The target was the HPt (histidine-containing phosphotransfer) domain-containing protein from Salinibacter ruber.

Target sequence: MSSSGTESPDSRGRLPSSGHLSSSLKRIKDAPVVHTDALRQQASDLGTDALDAPIVRQLVSSFLESSREAVPAVIEAVENNEWDDAAKAAHRIKGGAGHVGAEALAEAGRAIEHGIEEERFDRVRRVAKVLPKTLSNAESKLRETVGSLPK

Starting minibinder sequence: MSREERELFELADQVRRRLKSGKGDGSHSRRSRDNLRKLLPFLIRMLEDNNYFDPEFFIFIRR

The two are predicted to dock like this:
């Protein structure tokens, strides 16, 4: 019954019955893949104005390594209904992404963590499905921004 | 030890040393110190979670 059809309000947004779900995915879609000003501030806190400085590249490389392990961990935990494990891995994604300005990925981690807390497991599953692409987008943009990284 | 492990240790050590230096008393420096205080535990957790805390390398981070 999801296609019961309604008038022109649909042209600007989602059907009212699915507002929460579109709100979470919309926030992820609308967030910057990488907020460059945030990353530049992190570099400044580490003592450099250069986004390609070794210390910045080291931080980004460490974040990517952590996320490549945490994203599959979230997906596996969600598939197995292991919600505490999923929330823990999502928390790591949120924290790490925040440190490098990967705001779309940070929002995805937040949405999973909060969805588990609110017991909105269908939302959690839908967000988990976009995690691999969200990470891939962040990695591509970070590599473009900070330069060459280890494989 | 792998290069990645050594680099992560070095990053954590650099953040630790910036926190210990105590330089910068202004509000900008205080915000930067607060950020680094959040960053260091994250880095140490990454070392622990990825089993990077090899006993031979643990001493470098405790200096």
């Amino acid at each position: 019954m999801s296609s019961s059809g309604t008038e022109s309000p649909d042209s600007r947004g989602r059907l009212p019955s699915s507002g929460h779900l579109s709100s979470s995915l919309k926030r992820i879609k609308d967030a910057p893949v990488v907020h460059t000003d945030a990353l530049r501030q992190q570099a400044s806190d580490l003592g450099t104005d250069a986004l390609d400085a070794p210390i910045v590249r080291q931080l980004v490389s460490s974040f990517l390594e952590s996320s490549r392990e945490a994203v599959p961990a979230v997906i596996e935990a969600v598939e197995n209904n292991e919600w505490d494990d999923a929330a823990k891995a999502a928390h790591r994604i949120k924290g790490g992404a925040g440190h490098v300005g990967a705001e779309a990925l940070a929002e995805a981690g937040r949405a999973i963590e909060h969805g588990i807390e609110e017991e909105r497991f269908d939302r959690v599953r839908r967000v988990a499905k976009v995690l691999p692409k969200t990470l891939s987008n962040a990695e591509s943009k970070l590599r473009e921004t900070v330069g060459s990284l280890p494989k | 030890m792998s290069r990645e492990e050594r680099e992560l240790f070095e990053l954590a050590d650099q953040v630790r040393r910036r926190l210990k230096s105590g330089k910068g008393d202004g509000s900008h420096s205080r915000r930067s110190r607060d950020n680094l205080r959040k960053l260091l535990p994250f880095l140490i957790r990454m070392l622990e979670d990825n089993n990077y805390f090899d006993p031979e390398f643990f001493i470098f981070i405790r200096r």

All structures and binding changes here came from a computer model's predictions, and none was measured.

The first candidate, E7M/R45V, was predicted to impair binding. On the binder's first helix, E7 had grazed target Q58, while on the second, R45 had sat near the similarly charged target R92. Removing that repulsion might have seemed useful, but the model could no longer place the binder with confidence, and neither swap could be singled out. The starting design remained the baseline.

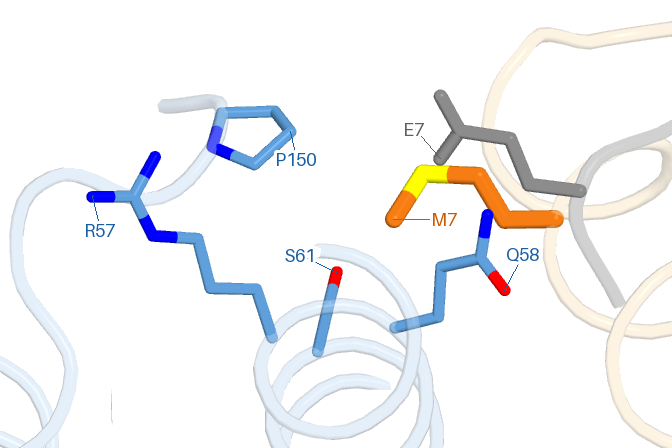
E7M near target R57, Q58, S61 and P150, with the old side chain in gray, the new one in orange and target residues in blue. These views use one predicted model apiece and draw its polar contacts as dashes; the text follows the consensus of the predictions, so the two can differ.

R31L/L43I was expected to hurt badly. Both swaps lay in the second helix, where R31 had no lasting contact and L43 only brushed target L59. No reliable pose emerged, and such sparse contacts did not explain the loss.

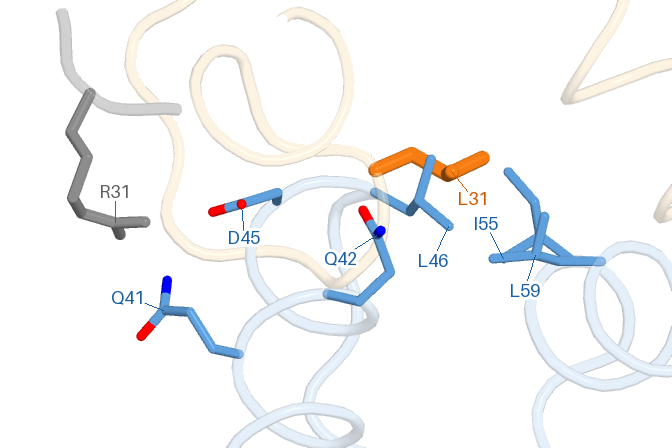
R31L, overlaid on the baseline pose, with target Q41, Q42, D45, L46, I55 and L59.

With N35G, the prediction was for impaired binding. The binder's asparagine had hydrogen-bonded to target Q42 and D45 and rested against D45. Glycine has no side chain to do either job, which probably explained why the binder's placement became uncertain.

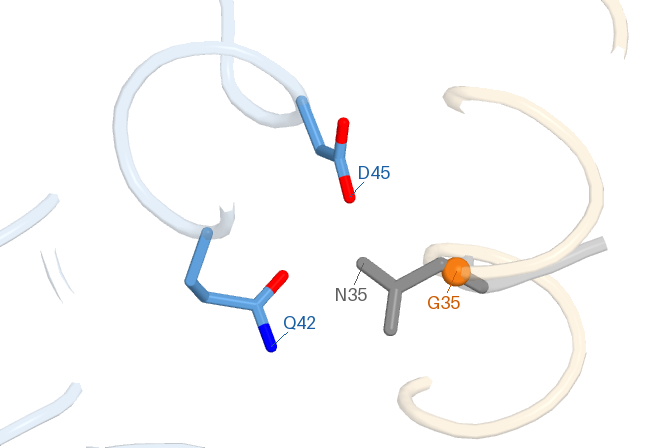
N35G beside target Q42 and D45.

K38G was predicted to impair binding severely. The lysine had made only glancing contact with target H99, yet the candidate had no trustworthy pose. Perhaps the flexibility of glycine loosened the second helix, a cost that need not involve any direct contact.

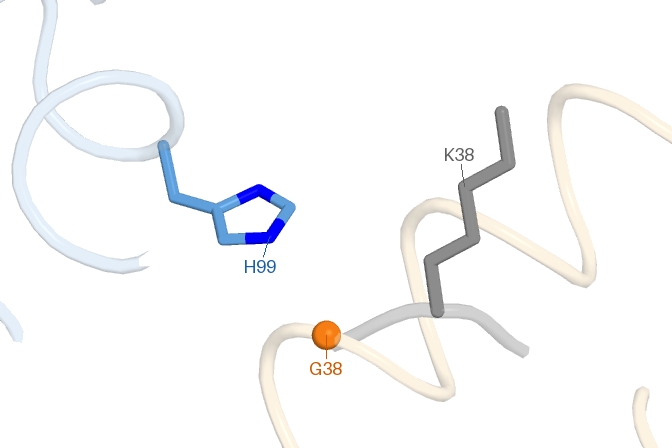
K38G near target H99.

F42Q, too, was expected to hurt a great deal. The binder's phenylalanine had lain against target G96 and H99. A glycine in a helix leaves a shallow surface that a flat ring can cover, and flexible, polar glutamine was presumably a poor substitute. The model settled on no dependable arrangement.

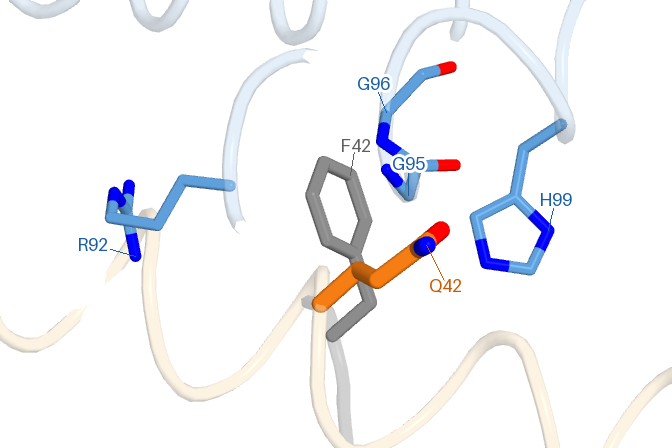
F42Q, overlaid on the baseline pose, with target R92, G95, G96 and H99.

S32T was predicted to improve binding. Serine, in the binder's second helix, had hydrogen-bonded to target D45. Threonine kept that bond and also packed against the aspartate, so its extra methyl group seemed to add contact without sacrificing the hydroxyl. This candidate became the baseline.

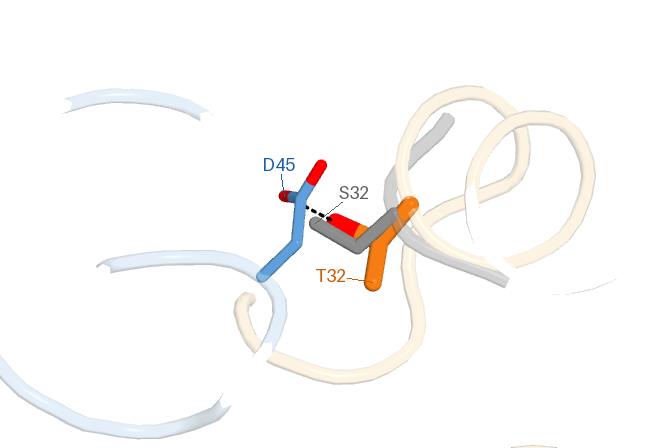
S32T beside target D45.

For M46E, the model predicted sharply impaired binding. Methionine, farther along the second helix, had nestled against target S62 and S66. The candidate yielded no convincing pose, possibly because a shorter, charged side chain gave up that packing and added negative charge near target E65.

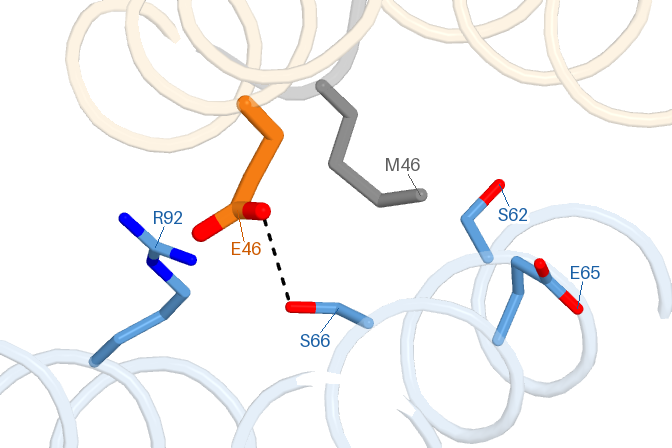
M46E among target S62, E65, S66 and R92.

V15M was expected to hurt considerably. This first-helix valine had lightly touched target L46. Methionine's longer chain may have crowded the site or disturbed the binder's own packing, but without a reliable pose the cause stayed open.

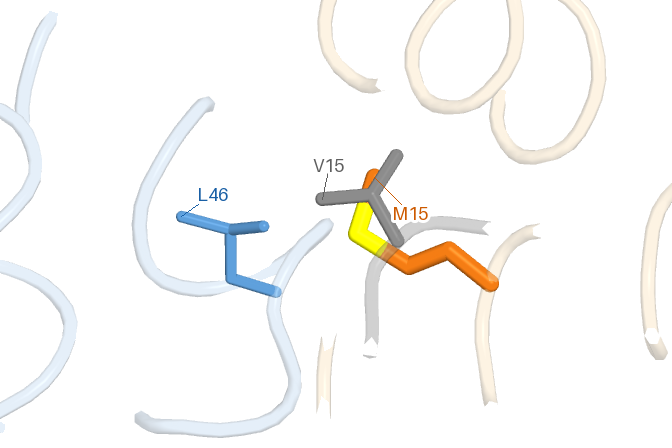
V15M near target L46.

The pair E4R/M46E was expected to help. Binder E4 had faced a like charge in target E65. Arginine there packed against E65 and formed salt bridges with it and target E69, although it also came near the positive target R92. Binder E46 traded methionine's packing for a hydrogen bond to target S66 and a salt bridge to R92, and binder R3 gained a salt bridge to E65.

So the same glutamate that had fared poorly alone was accommodated alongside R4, plausibly because arginine offset the local negative charge. E4R was never tried alone, leaving open whether E46 added anything. Both swaps entered the baseline.

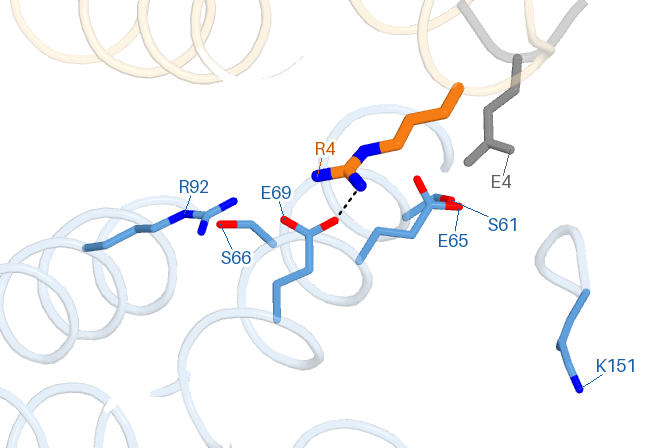
E4R with target S61, E65, S66, E69, R92 and K151.

L8S was predicted to impair binding heavily, and it left the pose uncertain. The leucine had only skimmed target S62, too little to account for the result. A small polar residue may instead have weakened the hydrophobic support of the binder's first helix.

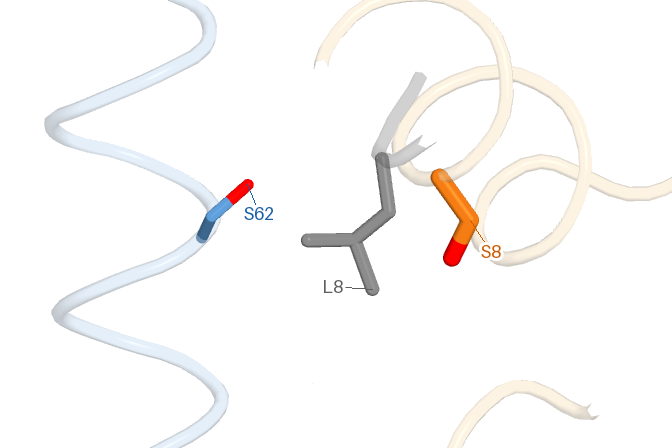
L8S, overlaid on the baseline pose, near target S62.

A large setback also came with Q14Y, which was expected to hurt. Glutamine on the first helix had packed against target I55. Tyrosine might seem a natural partner for isoleucine, but the model found no secure placement, suggesting that the rigid, bulky ring did not fit.

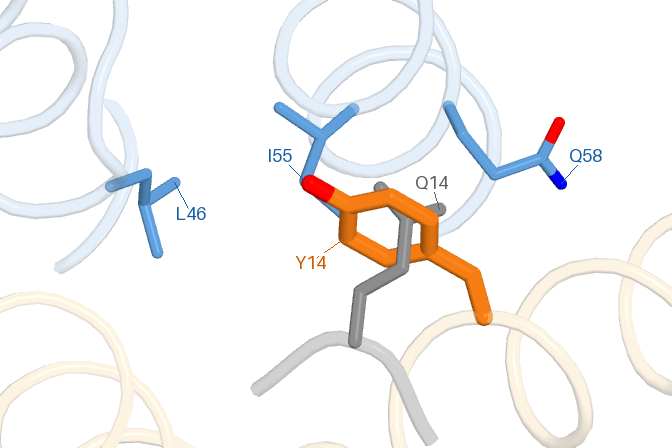
Q14Y near target L46, I55 and Q58.

F42A was predicted to impair binding greatly. Alanine removed the ring that had covered target G96 and H99, and no dependable pose remained. With both a polar and a small replacement faring poorly, the broad hydrophobic face of phenylalanine looked important.

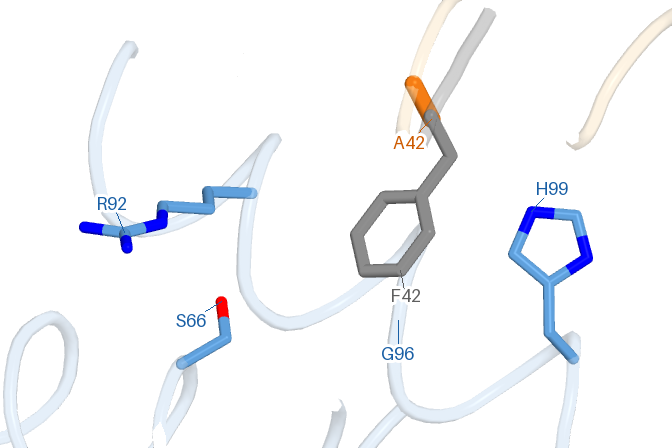
F42A, overlaid on the baseline pose, with target S66, R92, G96 and H99.

E7Y/Q14Y was expected to hurt substantially. In this baseline, binder E7 grazed target S61 and P150, while Q14 leaned on target I55. The double tyrosine candidate could not be placed reliably. Q14Y had already done comparable damage alone, so little could be concluded about E7Y beyond its offering no rescue.

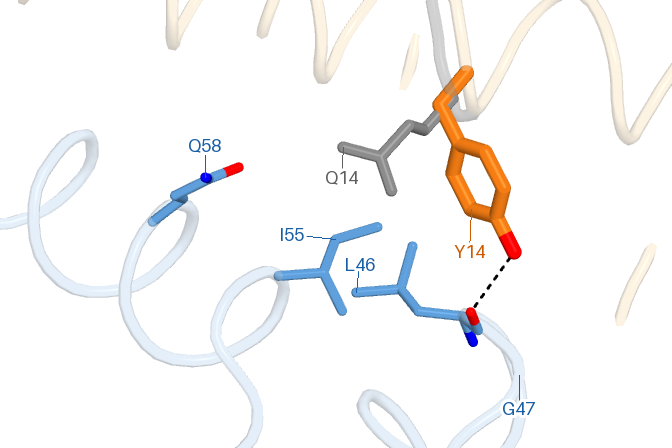
Q14Y in the E7Y/Q14Y candidate, with target L46, G47, I55 and Q58.

L39V/E46R was predicted to impair binding by a wide margin, again with no clear pose. Binder L39 had packed on target H99, and E46 had bonded to target S66 and R92. Valine shortened the reach toward the histidine, while arginine put a positive charge where a salt bridge to R92 had been. Either could have been responsible.

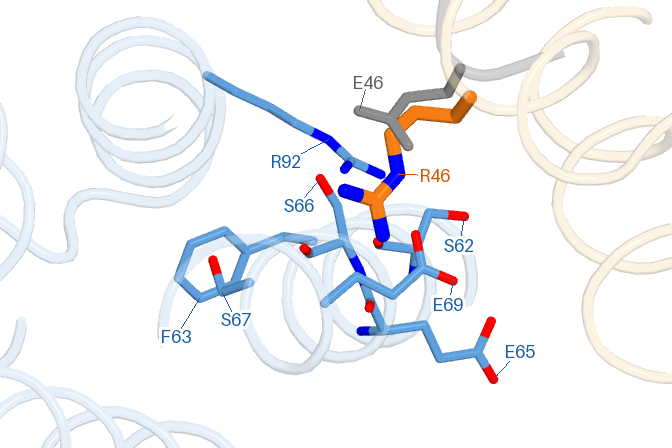
E46R, overlaid on the baseline pose, with target S62, E65, S66, E69 and R92 among its neighbors.

D49H was predicted to improve binding. Near the end of the second helix, the aspartate had formed a salt bridge with target R92 in the starting design, but in the current baseline it hardly reached that residue. Histidine packed against R92. With binder E46 already supplying a countercharge, a ring may have been more useful than another acid. The swap was kept.

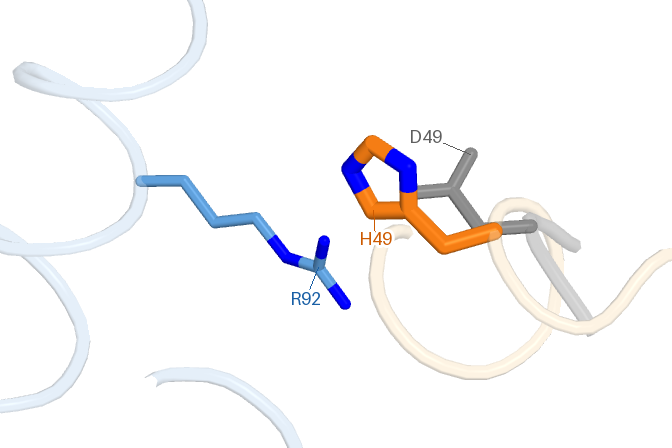
D49H beside target R92.

G22V was expected to help, and it joined the baseline. Neither glycine nor valine at this binder loop position held a contact with the target. Elsewhere, binder L39 gained packing on target L59, N35 lost its hydrogen bond to target Q42, and E7 came near the like-charged target E65. Those mixed changes gave no clear explanation, though a stiffer loop may have shifted the helices.

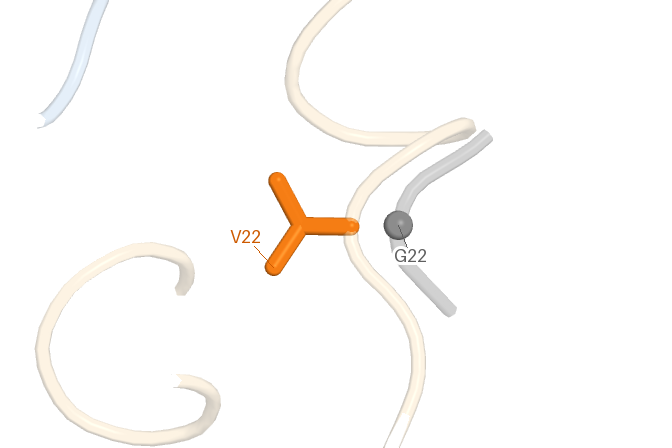
G22V, with no target residue close enough to be drawn.

The combination K38S/P41G was predicted to improve binding. Serine just brushed target H99, as lysine had, and binder position 41 stayed out of steady contact, while N35 regained its hydrogen bond to target Q42. Removing a proline may have relaxed the second helix, but the two swaps were not tested separately. Evidently lysine was dispensable in this setting, despite the earlier result with K38G. Both swaps were carried forward.

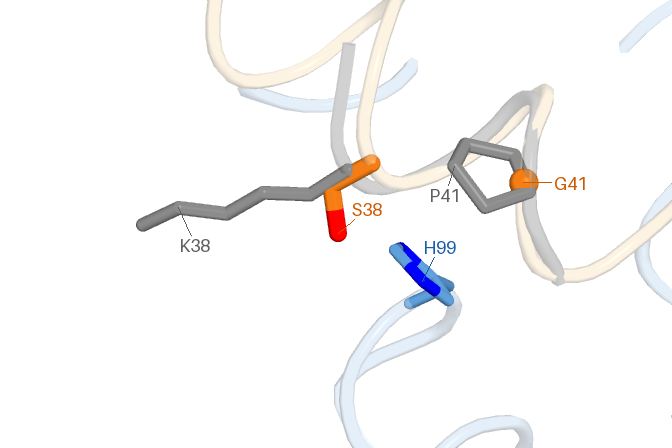
K38S/P41G near target H99.

That candidate was the best overall. It carried E4R/G22V/S32T/K38S/P41G/M46E/D49H, had a confidently modelled interface, and was predicted to bind far better than the starting design.

Final sequence: MSRRERELFELADQVRRRLKSVKGDGSHSRRTRDNLRSLLGFLIRELEHNNYFDPEFFIFIRR

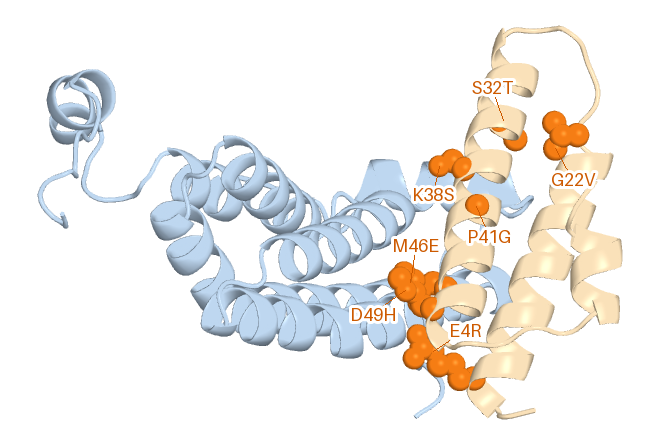
The final complex, with the target in pale blue, the binder in pale orange and side chains changed from the start as orange spheres.

Taken together, the predictions favored a hydrophobic center with matched polar groups on either side. In the center, binder L11 packed on target I55, Q58 and L59, L39 on target L59 and H99, and the aromatic ring of F42 on target G95, G96 and H99. Binder Q14 suited the edge of that patch, packing on I55 and hydrogen-bonding to Q58.

Around target D45, the model favored compact hydrogen-bond donors, binder T32 and N35, with L36 packing alongside and R18 bonding to the target's backbone. On the other side, it favored a positive residue at binder position 4 for target E65 and E69, accompanied by glutamate at 46 and histidine at 49 for target R92.

The predictions argued against losing the ring at binder position 42, placing glycine at 35 or 38, putting tyrosine at 14, and introducing E46 without R4. They also favored keeping binder L8 and V15, whose faint contacts with the target understated how poorly their replacements fared.